User: The target is a nitrogen fixation protein from Alphaproteobacteria, possibly a single domain of it, and the binder is a 93-residue minibinder. All the structures and rankings we discuss are computed predictions; none comes from an experiment.
Target sequence: MSGGGRGRPSAAPLACPSADPDWDDARLLGVVLGTAEEPQTWFTGVRPVDPAMLAAAAPAAPAEVFRFTARCREGACAQFVGGRCRVGEAVAAHLPPAEAQALPQCGLRPACRWWHEQGPAACRRCPAVVTQDSLVRGAYTEALRGQGDPERVTAE
Starting binder sequence: GRDYPSSKVLTERFRQGDQILRIRIFFEGNRITAVEISREGSDEPARVELKSEQSYEEKKRELRQAFERIVDNPNFQVLFALRKIEIALLLLQ

A model of the two together, with the target as the first chain:
């Protein structure tokens, strides 16, 4: 199937649903509720970052309380290998799915790298993702190595 | 898949000493309408109805009072959980 002239001229850039809050195009994606062991992100709709709201997270780092989205950095991101996001793959493969049958409401989904590459498998698990957790910082890294629940790995 | 239903309950559990605290957060759409806190194994939850006409400060005060009825000397995880709910209340107003 040729792509020329029959669809959009190019795909819009995809977004990372677990972006660094310090990225210059970071926007708020959600609030991480629950504990370090059982996080449950509530997706708030994509909205601008409010510095006063970030300060309310202290002494926790913003990424411990909030989820952020920004443009997927693709080849500039160490986790983007072989044209795919390894983090999204690890999330879909190794995190336990949310108990709810419906996918979480998510304003990012049509543009989301993880949705694009993993579909519902990532979305059912995405609420459990914490981008940065001072108590379980290593869990996110261990998910990238295929260790399962990122919140359960804190030291290595 | 479909979005969350118009009403939803998030149930969260927190260890506090030898007990497990259960916190239930009730949503209608993207608004938190109630929070319920209890000790697992107890039939006496503290429940807060969070009405749209209340100010954020009123909601926060009632939420803190409900926590205080259930939890003495809360550990960091419980305090952090409360703060995250307060932040969510402010953000989702």
């Amino acid at each position: 199937m040729s792509g020329g002239g029959r669809g959009r001229p190019s795909a819009a850039p995809l977004a990372c649903p677990s972006a660094d809050p310090d990225w210059d195009d970071a926007r708020l994606l959600g609030v991480v509720l629950g504990t370090a062991e059982e996080p449950q992100t509530w997706f708030t709709g994509v909205r601008p970052v409010d510095p006063a709201m970030l300060a309310a997270a202290a002494p926790a780092a913003p990424a411990e309380v909030f989820r952020f989205t920004a443009r997927c950095r693709e080849g500039a991101c160490a986790q983007f290998v072989g044209g795919r996001c390894r983090v999204g793959e690890a999330v879909a493969a190794h995190l336990p799915p949310a108990e709810a049958q419906a996918l979480p409401q998510c304003g990012l989904r049509p543009a989301c790298r993880w949705w694009h590459e993993q579909g519902p498998a990532a979305c059912r698990r995405c609420p459990a993702v914490v981008t940065q957790d001072s108590l379980v910082r290593g869990a996110y890294t261990e998910a990238l190595r295929g260790q399962g629940d990122p919140e359960r790995v804190t030291a290595e | 898949g479909r979005d969350y239903p118009s009403s939803k309950v998030l149930t969260e559990r927190f260890r506090q000493g030898d007990q497990i605290l259960r916190i239930r957060i009730f949503f209608e759409g993207n608004r938190i309408t109630a929070v319920e806190i209890s000790r697992e194994g107890s039939d006496e939850p503290a429940r807060v109805e969070l009405k749209s006409e209340q100010s954020y400060e009123e909601k926060k005060r009632e939420l803190r009072q409900a926590f205080e009825r259930i939890v003495d000397n809360p550990n960091f995880q419980v305090l952090f959980a409360l703060r995250k709910i307060e932040i969510a209340l402010l953000l989702l107003q």
What does the site look like?

Advisor: The site combines strands, helices and loops. Target strand residues V31, V32, L33 and W42 offer a mostly nonpolar surface, which continues into G34 and T35. Target helix residues such as M53, A56 and V65 lie alongside, and a loop around L103, P104 and Q105 forms another edge.

The starting binder meets this with three regions. In its N-terminal loop, D3 forms a salt bridge with target R109, and Y4 rests on W42. On its first two strands, K8, L10 and F27 touch W42, while F14 lies against G34 and T35. On its second helix, F80 covers A60 and V65, K84 hydrogen-bonds to the backbone of V32 and G34, and L91 reaches L28 and M53. That starting design is the first reference.

User: Begin with A81Q + A88L, both on the binder's second helix. How does that mutant compare?

Advisor: A81Q + A88L is superior to the reference by the score, so it becomes the new reference. A81 has no steady partner on the target, whereas Q81 hydrogen-bonds to the backbone of G34. A88 only grazes V31 and L33; L88 sits firmly against both and against W42. I87 also gains contact with A57. A likely reason is that a larger nonpolar side chain suits the nonpolar patch, while the amide of Q81 adds a polar link. The two substitutions arrive together, so their shares can't be separated.

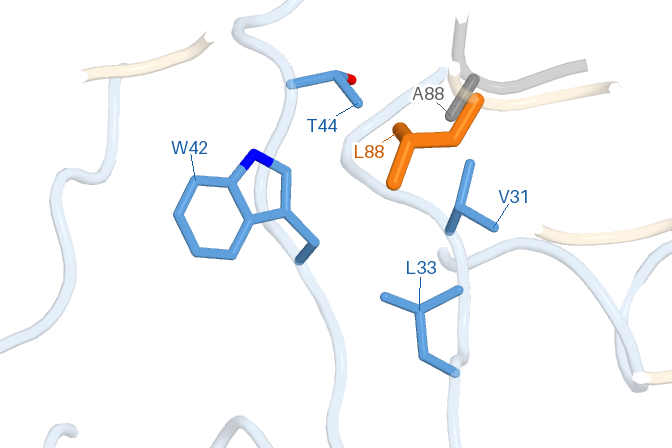
A88L in close-up, with the old side chain gray, the new one orange and target residues V31, L33, W42 and T44 blue. Throughout, dashed lines are the polar contacts of just the one model drawn; the text follows the consensus of the predictions, so the two can differ.

User: From that reference, take Q16N + Q81P. Q16 is on the first strand and Q81 on the second helix.

Advisor: With Q16N + Q81P, the modelled interaction gets far weaker, and the reference stays. Q16 has no steady target contact to lose, but Q81 has its hydrogen bond to the backbone of G34. Proline has no side-chain amide to replace that bond, and it generally fits poorly within a helix, which may contribute. The mutant has no dependable predicted pose, so its new contacts can't be read, and the pair leaves the blame undivided.

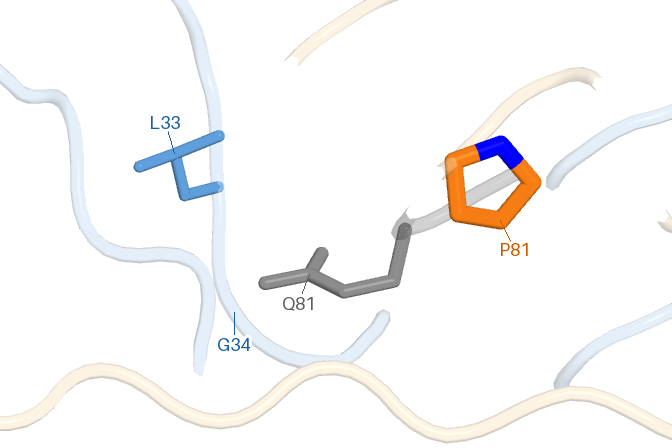
Q81P in close-up, with target residues L33 and G34.

User: Now the strands: F14L + F27Y, again on the A81Q + A88L reference.

Advisor: F14L + F27Y is inferior by the score, though not drastically, and is not carried forward. F14 rests on T35, while L14 makes only a light touch there. Y27 keeps the contact F27 has with W42. Around them, N30 loses its hydrogen bond to W42, and L92 moves from T44 to W42. I32 also reaches W42, and R83 reaches A56. Leucine's smaller, non-aromatic side chain may cover T35 less well, but F27Y could be contributing too.

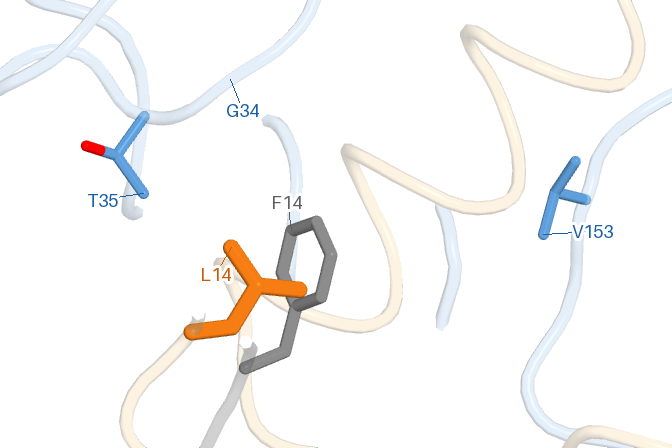
F14L in close-up, with target residues G34, T35 and V153.

User: What about keeping F27Y but pairing it with K84Y on the second helix?

Advisor: For F27Y + K84Y, predicted binding is greatly reduced, so the reference holds. In that reference, K84 hydrogen-bonds to the backbone of V32 and G34 and lies against L33 and V65. Tyrosine is bulkier and lacks lysine's positive charge, so it may not replace that combination. No trustworthy pose emerges to show what Y84 does instead. F27Y also features in the milder loss just discussed, which hints at K84Y without proving it.

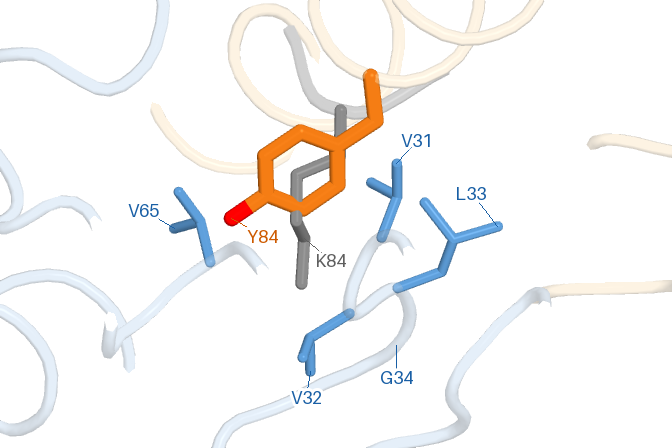
K84Y in close-up, with target residues V31, V32, L33, G34 and V65.

User: Next, F14M + L88K, one substitution on the first strand and one on the second helix.

Advisor: F14M + L88K is far inferior to the reference by the score and is dropped. The positions at stake are F14, which covers T35, and L88, which covers V31, L33 and W42. Placing lysine's charge against that nonpolar patch is a plausible problem. However, the model gives no reliable placement for the mutant, and F14M changes a second contact at the same time.

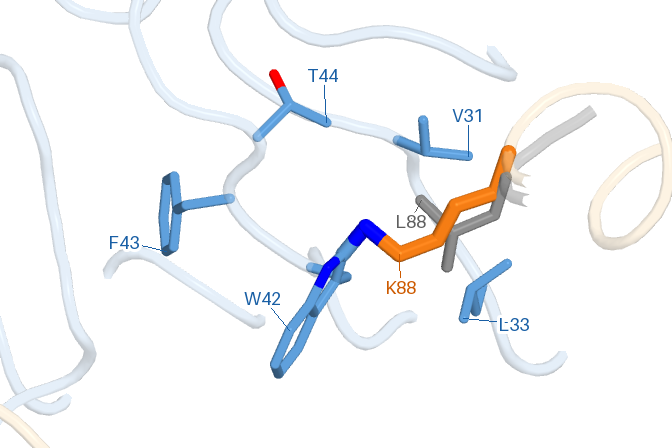
L88K in close-up, with target residues V31, L33, W42, F43 and T44.

User: And F27P + F76Y? F76 is further back on the second helix.

Advisor: F27P + F76Y makes the modelled interaction weaker, and the reference remains in place. P27 still touches W42, but Y76 has no steady contact where F76 meets V136 and Y140. The whole pose shifts: I32 and L92 gain contact with W42, while N30 loses its hydrogen bond to it. Proline often disrupts strands, which may matter here, but the shift and the paired change prevent a firm assignment.

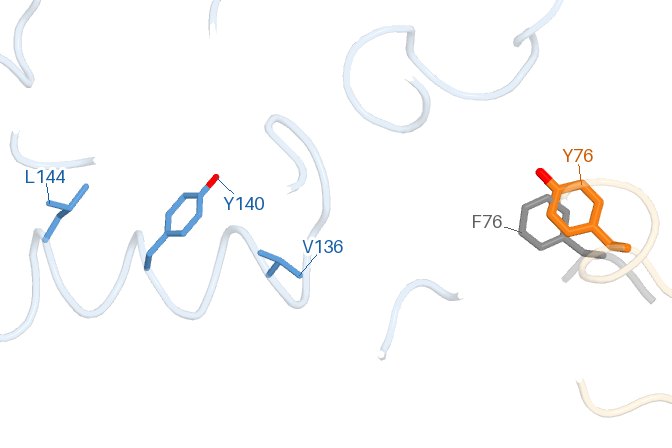
F76Y in close-up, with target residues V136, Y140 and L144.

User: Let's test position 88 alone, with L88E.

Advisor: L88E leaves predicted binding far below the reference, which is kept. This time there is only one substitution, so the loss belongs to it. L88 sits on V31, L33 and W42, and glutamate would bring a negative charge to that nonpolar surface, a likely mismatch. The mutant's pose is too uncertain to show where E88 goes.

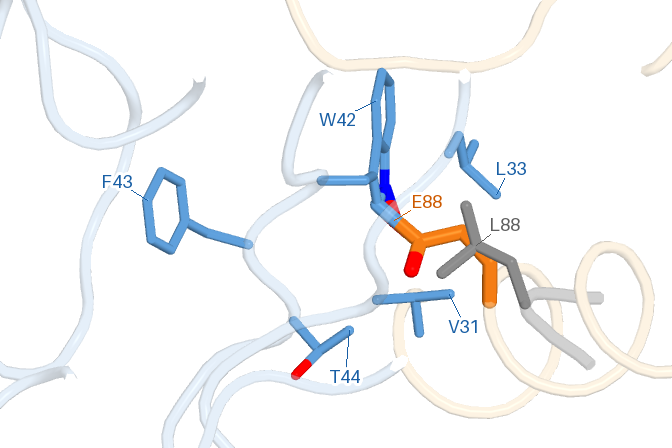
L88E in close-up, with target residues V31, L33, W42, F43 and T44.

User: Position 14 can be isolated too. What does F14P do?

Advisor: F14P is far inferior by the score, so the reference is unchanged. P14 has no steady target contact, whereas F14 rests on T35. The pose also shifts, and I87 loses A57. Proline lacks phenylalanine's aromatic ring and tends to disturb a strand; either could plausibly contribute.

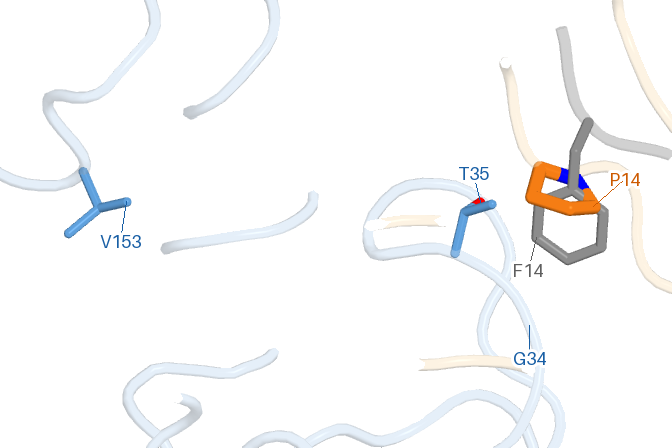
F14P in close-up, with target residues G34, T35 and V153.

User: Would F14A, which avoids proline's constraints, behave differently?

Advisor: F14A also weakens the modelled interaction severely, and the reference stays. Alanine keeps the position nonpolar but removes nearly all of the side chain that covers T35, so lost size is a reasonable explanation. The predicted pose isn't dependable enough to trace the consequences.

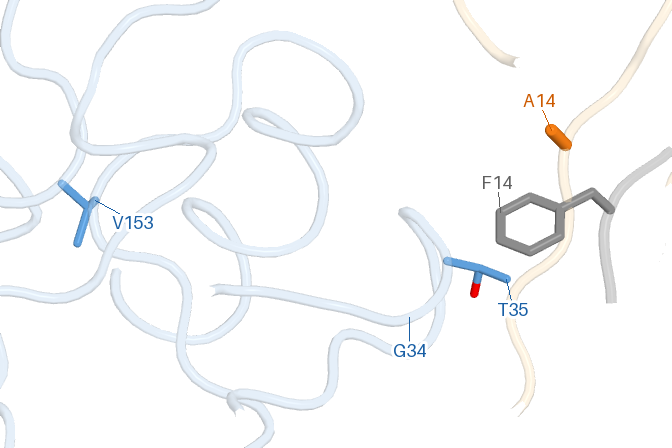
F14A in close-up, with target residues G34, T35 and V153.

User: Back to the helix with K84L + L88M. Both new residues are nonpolar.

Advisor: K84L + L88M greatly reduces predicted binding and isn't adopted. K84 has hydrogen bonds to the backbone of V32 and G34 that leucine's side chain can't make, a likely cost. L88M keeps a nonpolar side chain near V31, L33 and W42, but its own effect remains unknown. Once more, the model settles on no convincing pose.

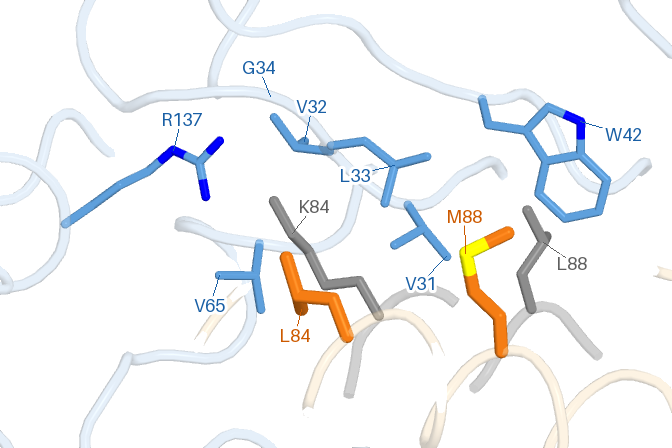
K84L and L88M in close-up, with target residues V31, V32, L33, G34, W42, V65 and R137.

User: Then F76I + R83K, also on the second helix.

Advisor: F76I + R83K leaves predicted binding about level with the reference, which is retained. I76 gives up V136 and Y140 and rests on R145 instead. K83 only brushes A56, where R83 hydrogen-bonds to its backbone, and L10 loses Q40. The result suggests that these contacts aren't critical, although two opposing effects could also cancel.

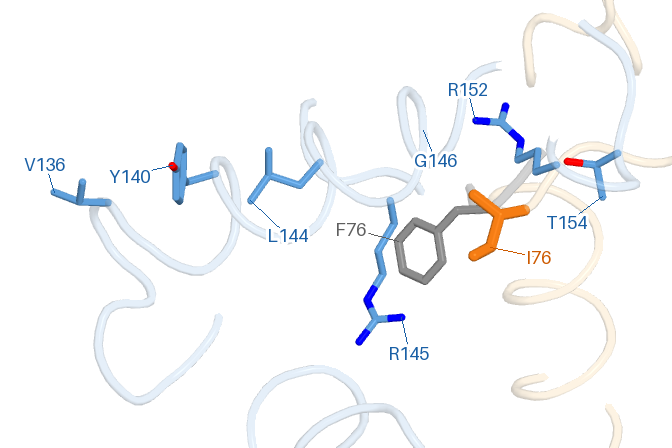
F76I in close-up, with target residues V136, Y140, L144, R145, G146, R152 and T154.

User: How about F80N + L92M?

Advisor: F80N + L92M is far inferior by the score, and the reference continues. F80 lies against A60 and V65; N80 meets them only faintly. M92 moves from T44 to W42. F76 gains P59 and K84 gains V31, but L10 loses Q40, R83 loses its hydrogen bond to the backbone of A56, and I87 loses A57. Asparagine's polar side chain may suit A60 and V65 poorly, though L92M changes alongside it.

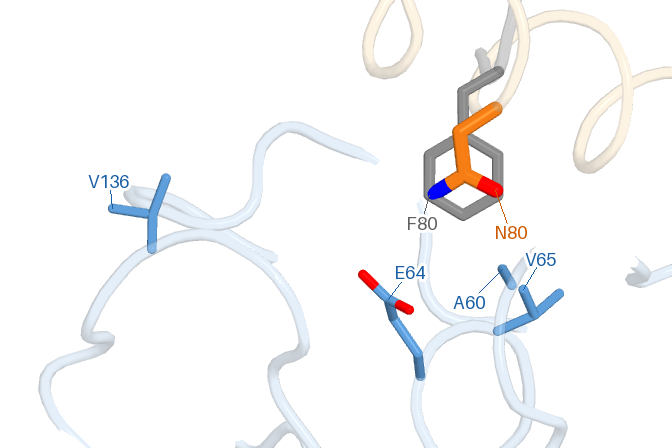
F80N in close-up, with target residues A60, E64, V65 and V136.

User: F80Y tests that position by itself, and it keeps an aromatic ring. What happens?

Advisor: With F80Y, the modelled interaction becomes far weaker, so the reference is not replaced. Y80 still covers A60 and V65, while L10 loses Q40 and I87 loses A57. The added polar hydroxyl may be unwelcome beside nonpolar residues, but the listed contacts don't really account for so large a drop.

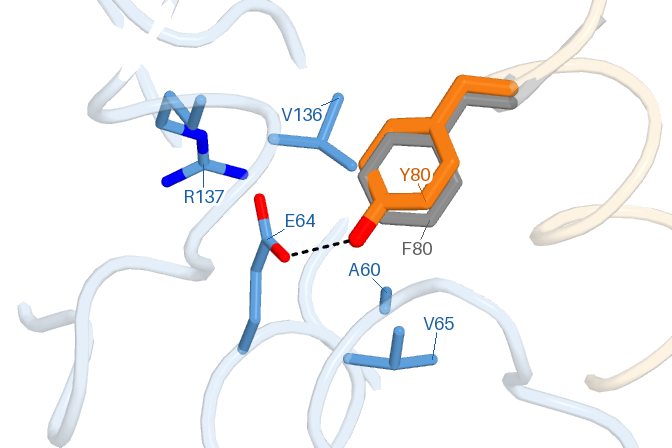
F80Y in close-up, with target residues A60, E64, V65, V136 and R137.

User: Now the first strand, with K8H alone.

Advisor: K8H is far superior to the reference by the score and becomes the new reference, joining A81Q and A88L. K8 only skims W42 and A100, whereas H8 settles against W42. Histidine's aromatic ring is a plausible match for tryptophan's. Elsewhere, Y4 gains A102 and T11 gains a hydrogen bond from its backbone to Q40, while L10 loses its contact with Q40.

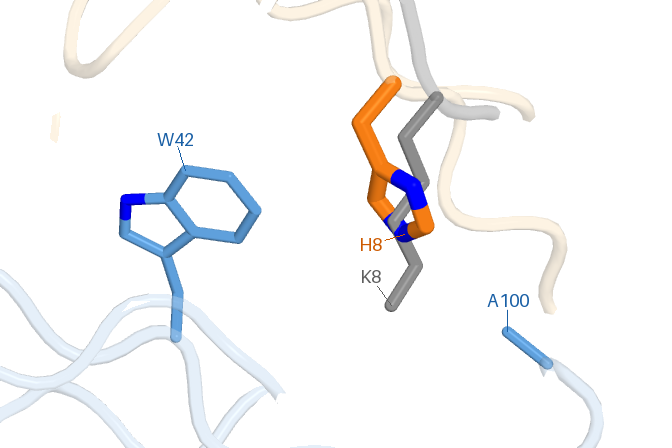
K8H in close-up, with target residues W42 and A100.

User: On this K8H reference, what does L91A do near the end of the second helix?

Advisor: L91A leaves predicted binding essentially unchanged, and the K8H reference is kept. A91 loses the contacts L91 has with L28 and M53 but keeps the hydrogen bond from its backbone to R47. L10 regains Q40, while T11 loses its backbone bond to Q40 and I87 loses M53. The larger side chain at 91 therefore seems to add little by this prediction.

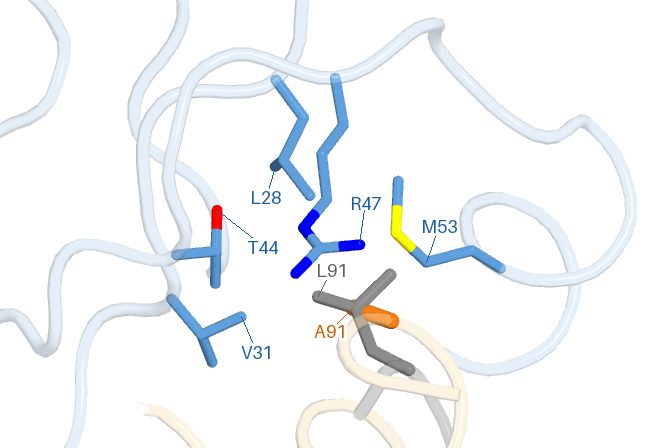
L91A in close-up, with target residues L28, V31, T44, R47 and M53.

User: Next, I25K + Q81K, one on the second strand and one on the second helix.

Advisor: I25K + Q81K cuts predicted binding sharply, and the reference stands. I25 lightly touches L33, and Q81 hydrogen-bonds to the backbone of G34. Two added positive charges, one near nonpolar L33, may be poorly matched to this region. With no pose to rely on and two changes at once, neither lysine can be singled out.

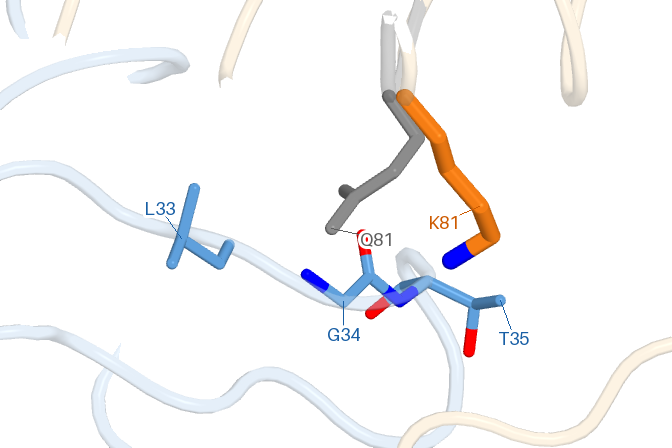
Q81K laid onto the earlier design's pose, with target residues L33, G34 and T35.

User: And L10V + F80L, still from the K8H reference?

Advisor: L10V + F80L improves predicted binding and becomes the reference. L10 touches W42; V10 touches W42, L33 and Q40. L80 exchanges A60 and V65 for E64. I25 now rests on L33, and K84 gains a hydrogen bond to the backbone of E64. There are losses too: E12 leaves L33, F14 leaves G34, and N30 loses its hydrogen bond to the backbone of T44. Both new side chains remain nonpolar, which seems to suit these positions, but the gain belongs to the pair.

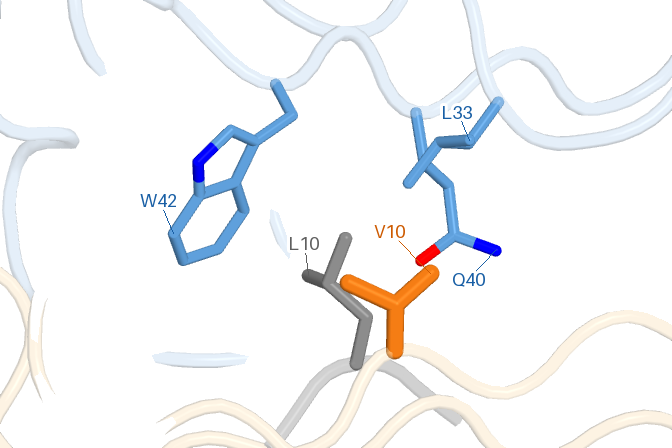
L10V in close-up, with target residues L33, Q40 and W42.

User: Which design is best overall, and what should a designer take from all this?

Advisor: The best is the starting binder with K8H + L10V + F80L + A81Q + A88L, predicted to be far superior to the start.
Final binder sequence: GRDYPSSHVVTERFRQGDQILRIRIFFEGNRITAVEISREGSDEPARVELKSEQSYEEKKRELRQAFERIVDNPNFQVLLQLRKIEILLLLLQ

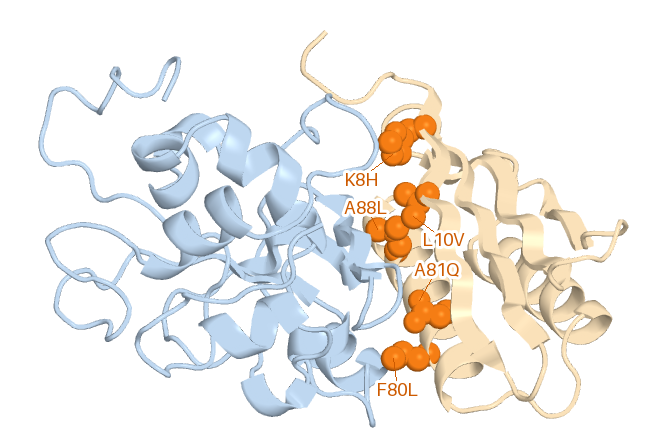
The whole final complex, with the target pale blue, the binder pale orange and the side chains that differ from the start shown as orange spheres.

User: So what does this target want from a binder?

Advisor: The predictions favor a nonpolar and aromatic surface around W42 and L33, supported by a few well-placed polar groups. At 88, leucine covers V31, L33 and W42. Glutamate alone is strongly disfavored there, and lysine fares badly in a pair, so charge is best avoided. At 8, histidine against W42 is clearly preferred to lysine.

Position 14 favors phenylalanine beside T35. Alanine and proline each fail alone, while leucine and methionine appear only in inferior pairs. At 80, a nonpolar side chain looks safest: tyrosine loses heavily alone, asparagine loses in a pair, and leucine belongs to a successful pair with valine at 10.

Polar needs are more specific. Lysine at 84 bonds to the backbone of V32, G34 and E64, and glutamine at 81 bonds to that of G34. Replacing either is predicted to be costly, but always alongside another change, so that advice is tentative. The same caution applies to keeping phenylalanine at 27.

Other positions look more forgiving. Alanine at 91 is tolerated, as is the combined change to isoleucine at 76 and lysine at 83. In the N-terminal loop, the salt bridge from D3 to R109 and the backbone pairing of R2 with L103 persist in the final model, but no substitution tests them. Keeping them is sensible, not proven necessary.